Substitutions in a minibinder against an Fe-S oxidoreductase

Our target was an Fe-S oxidoreductase from unclassified Spirochaetota.

Target sequence: MKENKTPFRPPCAECGGKCCEYIAIEIGKPSTKTDYDNIRWYLAHKDVHVFVDHNRKWHVEFRTPCENLTADKKCTIYENRPRICSRHGIGEQECEFFASPYLLYISSPGQFEEYLLKKGIDWRFKNQDARRRRQ

Starting minibinder: GEEEDEELEELIEELIERLSHSSDPEDRLLALILYVILREMRRNRARGDPRVSIRAGSASSSGVRRIIERAEERLQ

Structure prediction before any mutation:
Amino acid sequence: MKENKTPFRPPCAECGGKCCEYIAIEIGKPSTKTDYDNIRWYLAHKDVHVFVDHNRKWHVEFRTPCENLTADKKCTIYENRPRICSRHGIGEQECEFFASPYLLYISSPGQFEEYLLKKGIDWRFKNQDARRRRQ
Amino acid sequence: GEEEDEELEELIEELIERLSHSSDPEDRLLALILYVILREMRRNRARGDPRVSIRAGSASSSGVRRIIERAEERLQ
């Protein structure tokens, strides 16, 4: 049976370019003390955040607005957008116009440390170089 | 293959070093972006899948290449 599956197309003119304000890089779910330490370091940078999407994928977010986004929040290359932009919100990703795309949004090292505490995760390094030398 | 991944990682390492020493904060931000990518490439290679995904797309390798191209343009 053939159904009309016309891709959903968000109303970017009404949106104000919410997804044009950042790029994000998917990372592996943090699971080691080194992972936690790196994320704390990322979050120490201005406009660098971390989020988990509804597919439970972790991302480092860099809030760096697209150069083609005008002051009145319109895309100057809309009809020739890169595929990453024109397919945003289709398939596996959620469009920010309709709902928060985040299960979890972390904007500082302190917020990440609170998350780890709530999960019962021991993220802090101890003086392990001294212990290793005695072994 | 793995040889191509190692060459890509070496290029990214060089770009990170050059960009991180720039007086332009946009270059230093790009260096941090590349650092995150490099770390995830190495992590994913250890799992047999070196690809890194960039939002808002599904094709991680093409997004990484575009970021590299941007970095190279800034260093001209």
């Amino acid at each position: 049976m053939k159904e009309n599956k016309t891709p959903f197309r968000p109303p970017c003119a009404e949106c104000g370019g919410k997804c044009c304000e950042y790029i994000a890089i998917e990372i592996g779910k943090p699971s080691t003390k080194t992972d936690y330490d790196n994320i704390r370091w990322y979050l120490a940078h201005k406009d660098v955040h971390v989020f988990v999407d509804h597919n439970r994928k972790w991302h480092v977010e860099f809030r760096t607005p697209c150069e083609n986004l005008t002051a009145d929040k319109k895309c100057t290359i809309y009809e020739n957008r890169p595929r990453i932009c024109s397919r945003h919100g289709i398939g596996e990703q959620e469009c920010e116009f309709f709902a928060s795309p985040y299960l979890l949004y972390i904007s500082s090292p302190g917020q990440f440390e609170e998350y780890l505490l709530k999960k019962g995760i021991d993220w802090r390094f101890k003086n392990q170089d001294a212990r290793r030398r005695r072994q | 293959g793995e040889e191509e991944d190692e060459e890509l990682e070496e290029l990214i390492e060089e770009l990170i070093e050059r960009l991180s020493h720039s007086s332009d904060p946009e270059d230093r931000l790009l260096a941090l972006i590349l650092y995150v990518i490099l770390r995830e490439m190495r992590r994913n290679r250890a799992r047999g899948d070196p690809r890194v995904s960039i939002r808002a797309g599904s094709a991680s390798s093409s997004g990484v290449r575009r970021i590299i191209e941007r970095a190279e343009e800034r260093l001209q």

Every structure and binding effect here was computed, and none was measured.

The first mutant carried I37→E + S53→L + R55→N. In the starting binder, our initial baseline, I37 touched target I25, while S53 and R55 paired backbones with target E26 and A24. R55 also hydrogen-bonded to target Y22 and formed a salt bridge with E96. Predicted affinity fell sharply. No reliable pose emerged, but burying a charge against target I25 may have been costly.

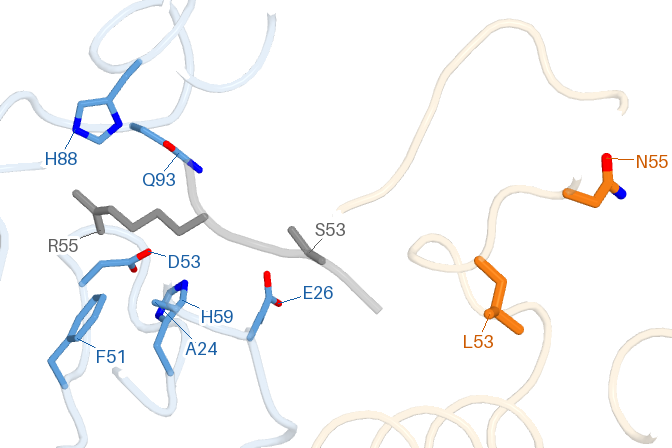
R55→N and S53→L laid onto the earlier pose near target A24 and E26, with old side chains gray, new ones orange and target residues blue. Throughout, dashed lines are the polar contacts of just the one model drawn; a bond that most other predictions lack is treated as absent in the text.

Next came E9→M + P25→E, at binder positions with no steady target contact. This was a stronger predicted hit and became the baseline. Neither new residue engaged the target, although binder I54 now met target I25. Removing a helical proline may have helped, but the contacts left the cause open.

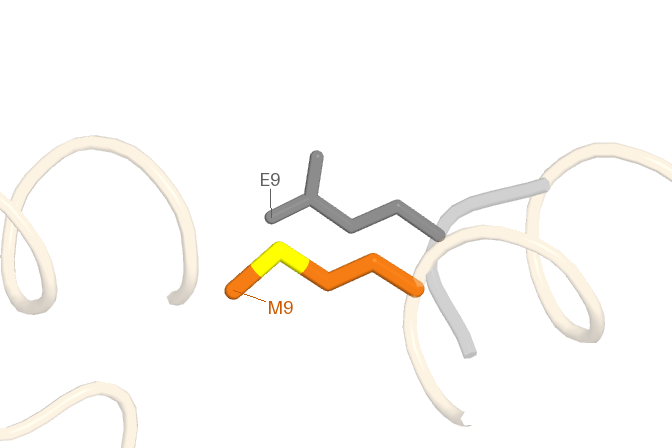
E9→M, with no target residue close enough to draw.

S53→R + R55→N changed the binder's loop where it paired with target E26 and A24. Modelled binding was stronger, and both substitutions were kept. The backbone pairing survived, and R53 added a salt bridge to target E26, while N55 gave up the old links to target Y22 and E96. Those links were apparently dispensable.

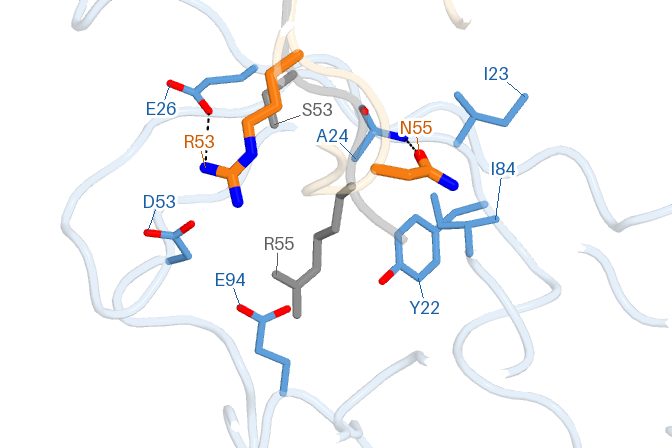
R55→N and S53→R beside target Y22, A24 and E26.

In R39→E + I54→F, the arginine had formed a salt bridge with target D35, and the isoleucine had grazed target I23 through I25. The model suggested that affinity stayed where it was, so the baseline stood. E39 lost the bridge while F54 rested on target I25, possibly offsetting the loss.

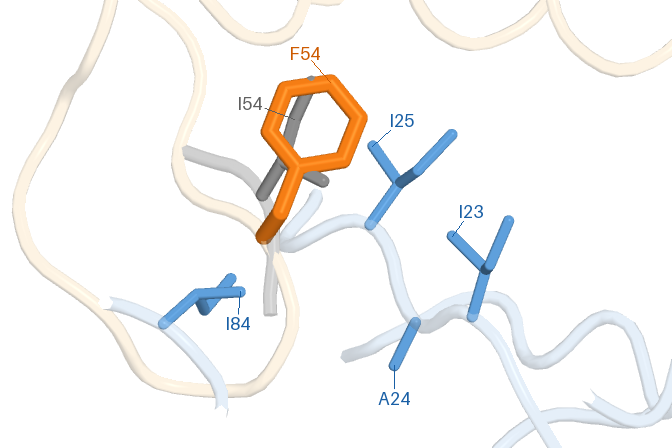
I54→F near target I23, I25 and I84.

I33→G + E40→I replaced an isoleucine lying against target F62 and a glutamate that touched target I27 and hydrogen-bonded to the backbone of G28. Computed affinity dropped far below the baseline, and the binder could not be placed with confidence. Glycine offers no side chain for packing and isoleucine's cannot hydrogen-bond, so either could have hurt.

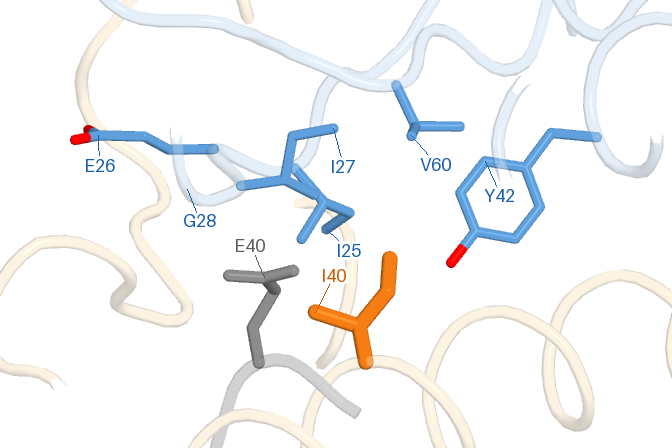
E40→I near target I27 and G28.

With L32→R + V52→S, the leucine had nestled among target W41, H45 and F62, and the valine had brushed target I25 and E26. The mutant was a far weaker predicted hit, with no dependable pose. A charge probably suited that aromatic pocket poorly, though the serine may have contributed.

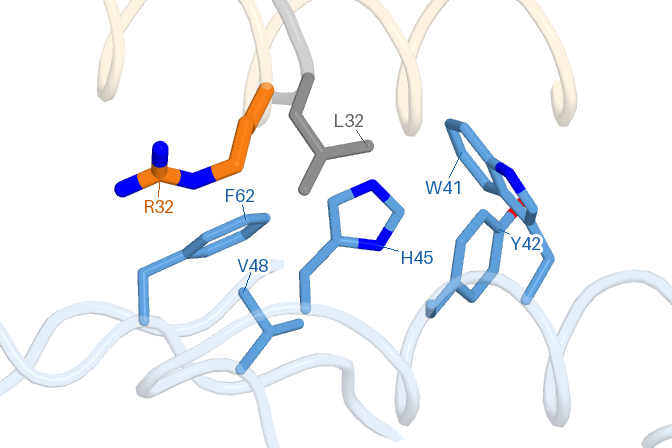
L32→R among target W41, H45 and F62.

L29→N + I33→L + Y35→F altered the binder's second helix, where L29 had touched target F62 and T64, I33 target F62, and Y35 target W41 and Y42. Predicted binding was about the same, and nothing was kept. N29 only skimmed target F62, but L33 reached target I23 and I25 as well, perhaps compensating. F35 retained the tyrosine's partners.

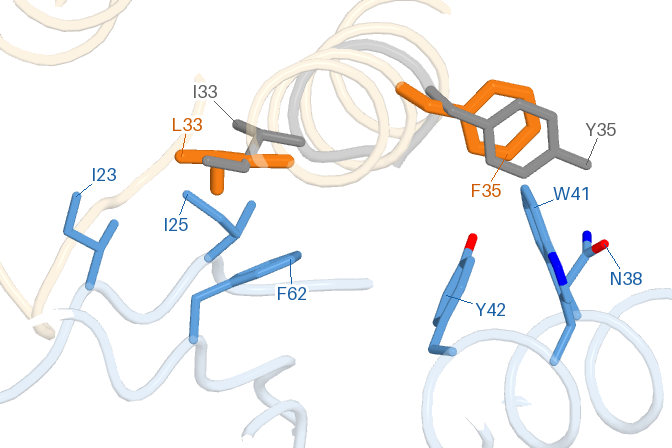
Y35→F and I33→L with target I23, I25, W41, Y42 and F62.

In L29→R + I37→L, the old residues had rested on target F62 and T64, and on target I25, respectively. The model left affinity roughly unchanged, and the baseline stayed. R29 hydrogen-bonded to the target backbone at K46, D47 and R63, and L37 still met target I25. Position 29 seemed able to trade nonpolar contact for polar.

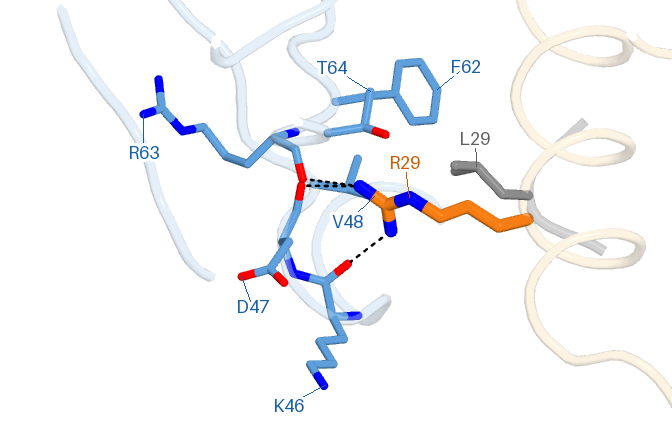
L29→R near target K46, D47, F62 and R63.

A56→S + S62→E changed an alanine that had grazed target E94 and a serine with no lasting target contact. Predicted affinity increased, making this the baseline. S56 settled against target Q93, E62 brushed target R83, and binder R66 gained contact with target P82. The broader interface may explain the gain, though neither substitution was tested alone.

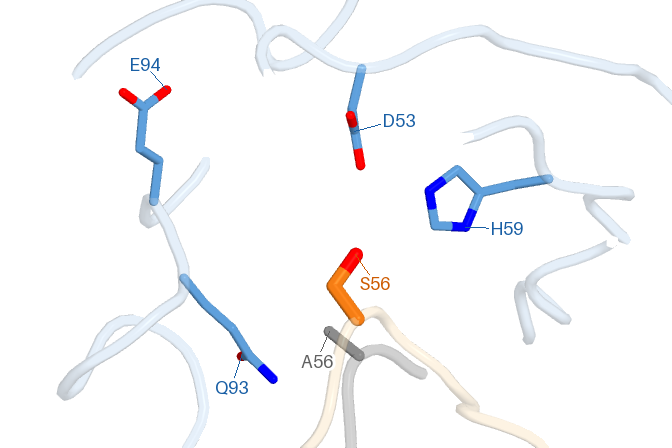
A56→S near target Q93 and E94.

Before L29→I + E40→Y, the leucine lay on target F62 and the glutamate engaged target I27 and G28. This mutant was computed to be a much weaker hit, and its pose was uncertain. Since position 29 had tolerated other residues, the bulky ring at 40 was the likelier cause.

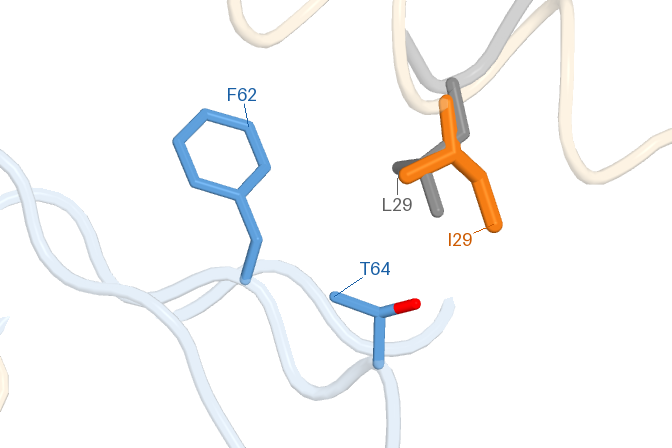
L29→I beside target F62 and T64.

L32→M + E40→H changed that same glutamate and the leucine among target W41, H45 and F62. Modelled binding was much weaker. M32 kept its pocket and also reached target Y42 and V48, whereas H40 touched target I27 without bonding to G28. That missing hydrogen bond was a plausible culprit.

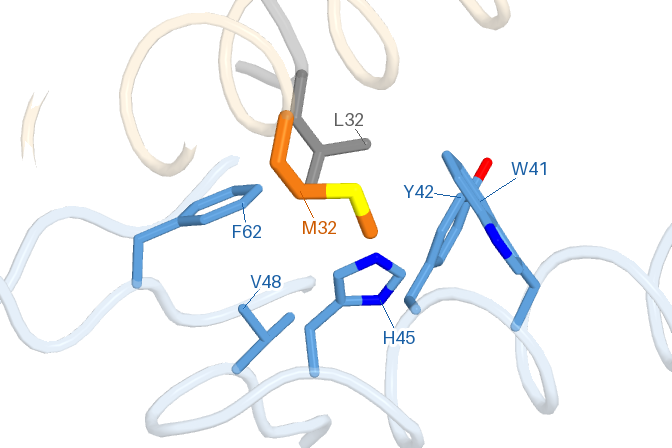
L32→M among target W41, Y42, H45, V48 and F62.

In Y35→F + R66→K, the tyrosine had leaned on target W41 and Y42, and the arginine on target P82. The model suggested little change in affinity, and the baseline held. F35 kept both aromatic neighbours, while K66 made no steady contact. Neither the hydroxyl nor the contact with target P82 appeared essential.

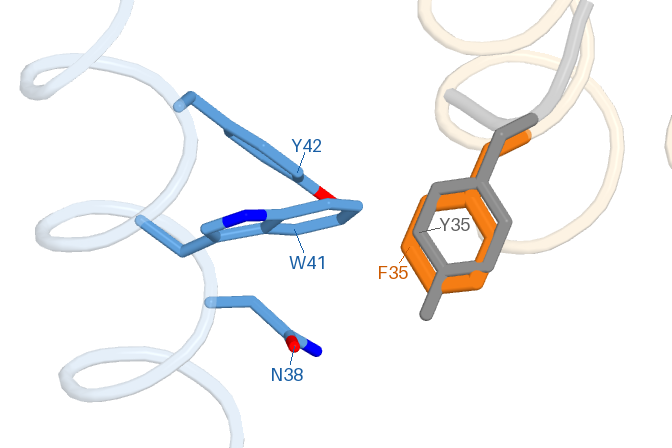
Y35→F beside target W41 and Y42.

R53→E + N55→D returned to the binder's loop, where R53 had formed its salt bridge with target E26 and N55 had engaged target A24, I84 and Q93. Predicted affinity decreased steeply. Both positions retained only their backbone pairing, probably because the target's acidic surface, including E26 and E96, repelled the new carboxylates.

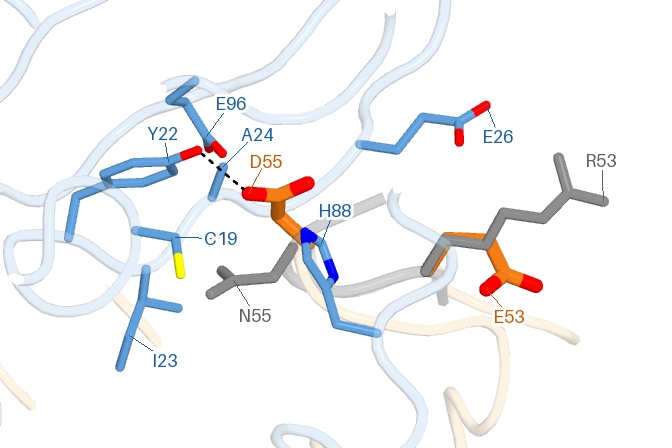
N55→D and R53→E near target A24, E26 and E96.

L32→M + V36→T replaced the leucine in the target's aromatic pocket and a valine seated on target I25, Y42 and V60. This was a comparable predicted hit and was not adopted. M32 held the pocket, and T36 hydrogen-bonded to target Y42, perhaps balancing losses that included binder R39's bridge to target D35. Tolerance of methionine here pointed to E40→H as the earlier problem.

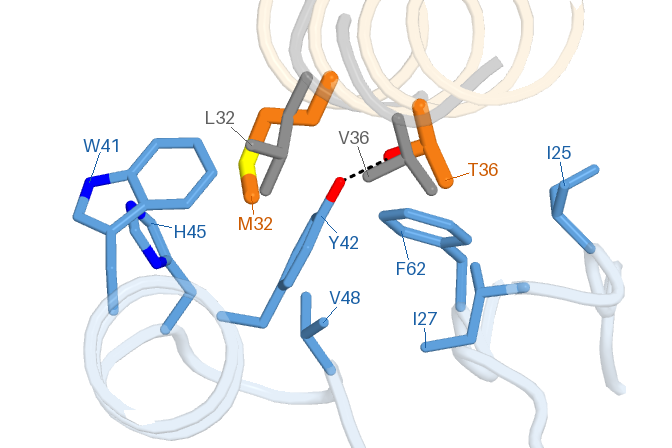
L32→M and V36→T with target I25, W41, Y42 and F62.

V36→A + R39→G changed that valine and the arginine lying against target D35 and N38. Computed binding was far weaker. A36 still touched target I25 and Y42, but G39 had no stable partner, and binder L32 lost target F62. Other mutants had tolerated losing the salt bridge, so thinner packing or a helix loosened by glycine seemed likelier explanations.

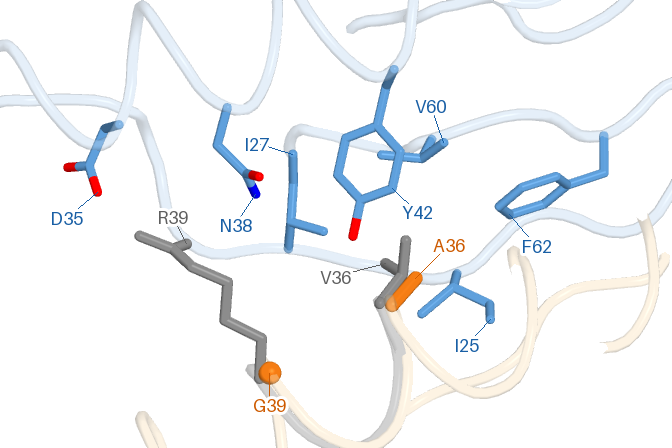
V36→A and R39→G near target I25, D35, N38 and Y42.

In L8→M + L29→M + E69→R, only L29 had steadily touched the target, at F62. The model put affinity higher than before, and all three substitutions entered the baseline. M29 reached target T64 as well as F62, M8 and R69 stayed off the interface, and binder R53 lost its salt bridge. Better packing at 29 was one possible reason, and changes within the binder were another.

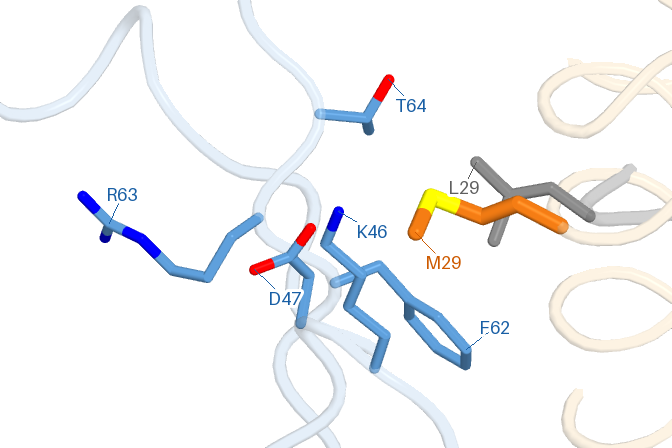
L29→M beside target F62 and T64.

For V36→F + I67→M, the valine had sat on target I25, Y42 and V60, and the isoleucine had lightly touched target I23 and I25. Predicted affinity decreased greatly. F36 exchanged target I25 for F62, and M67 met target I23, while binder M29 lost target T64 and binder R39 lost target D35 and N38. The large ring may have displaced the helix.

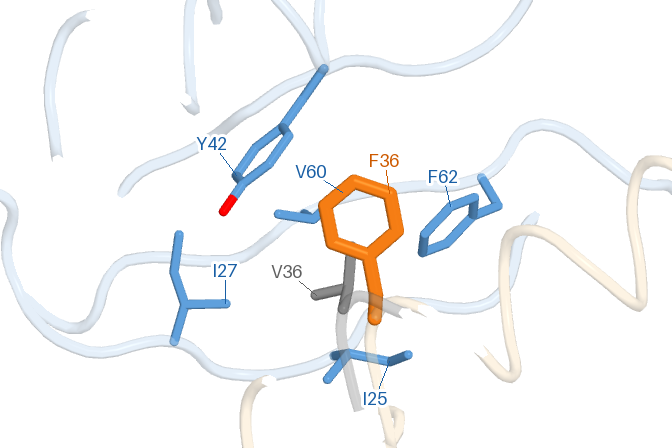
V36→F among target I25, Y42, V60 and F62.

The best design therefore carried L8→M + E9→M + P25→E + L29→M + S53→R + R55→N + A56→S + S62→E + E69→R. It was predicted to bind far better than the start, with a confidently modelled interface.

Final sequence: GEEEDEEMMELIEELIERLSHSSDEEDRMLALILYVILREMRRNRARGDPRVRINSGSASSEGVRRIIRRAEERLQ

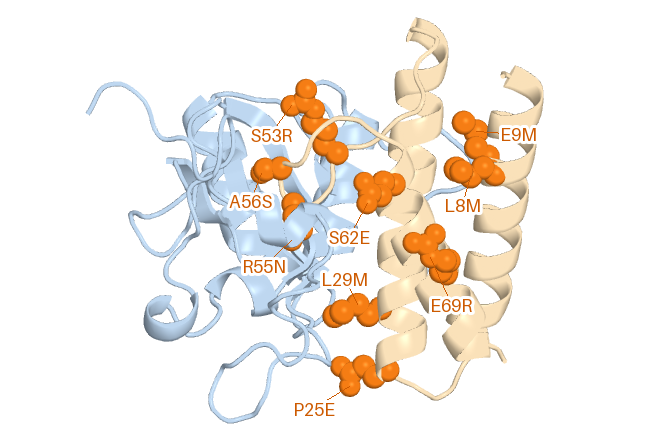
The final complex, with the target pale blue, the binder pale orange and the substituted side chains as orange spheres.

So what did this target want? The predictions favored a binder helix laying nonpolar side chains across target I25, W41, Y42 and F62: leucine or methionine at 32, isoleucine or leucine at 33 and 37, an aromatic ring at 35, and something valine-sized at 36. Position 29 was more permissive, with methionine in the best design. At the polar end, they favored binder E40 against the backbone of target G28, with arginines at 39 and 43 facing target D35, though the bridge from 39 seemed negotiable.

They also favored a binder loop pairing its backbone with target A24 and E26, with arginine at 53 and asparagine at 55. The things to avoid, each seen only alongside other substitutions, were acids at 37, 53 and 55, arginine at 32, glycine in the contact helix, a much smaller or larger residue at 36, and every replacement tried for E40.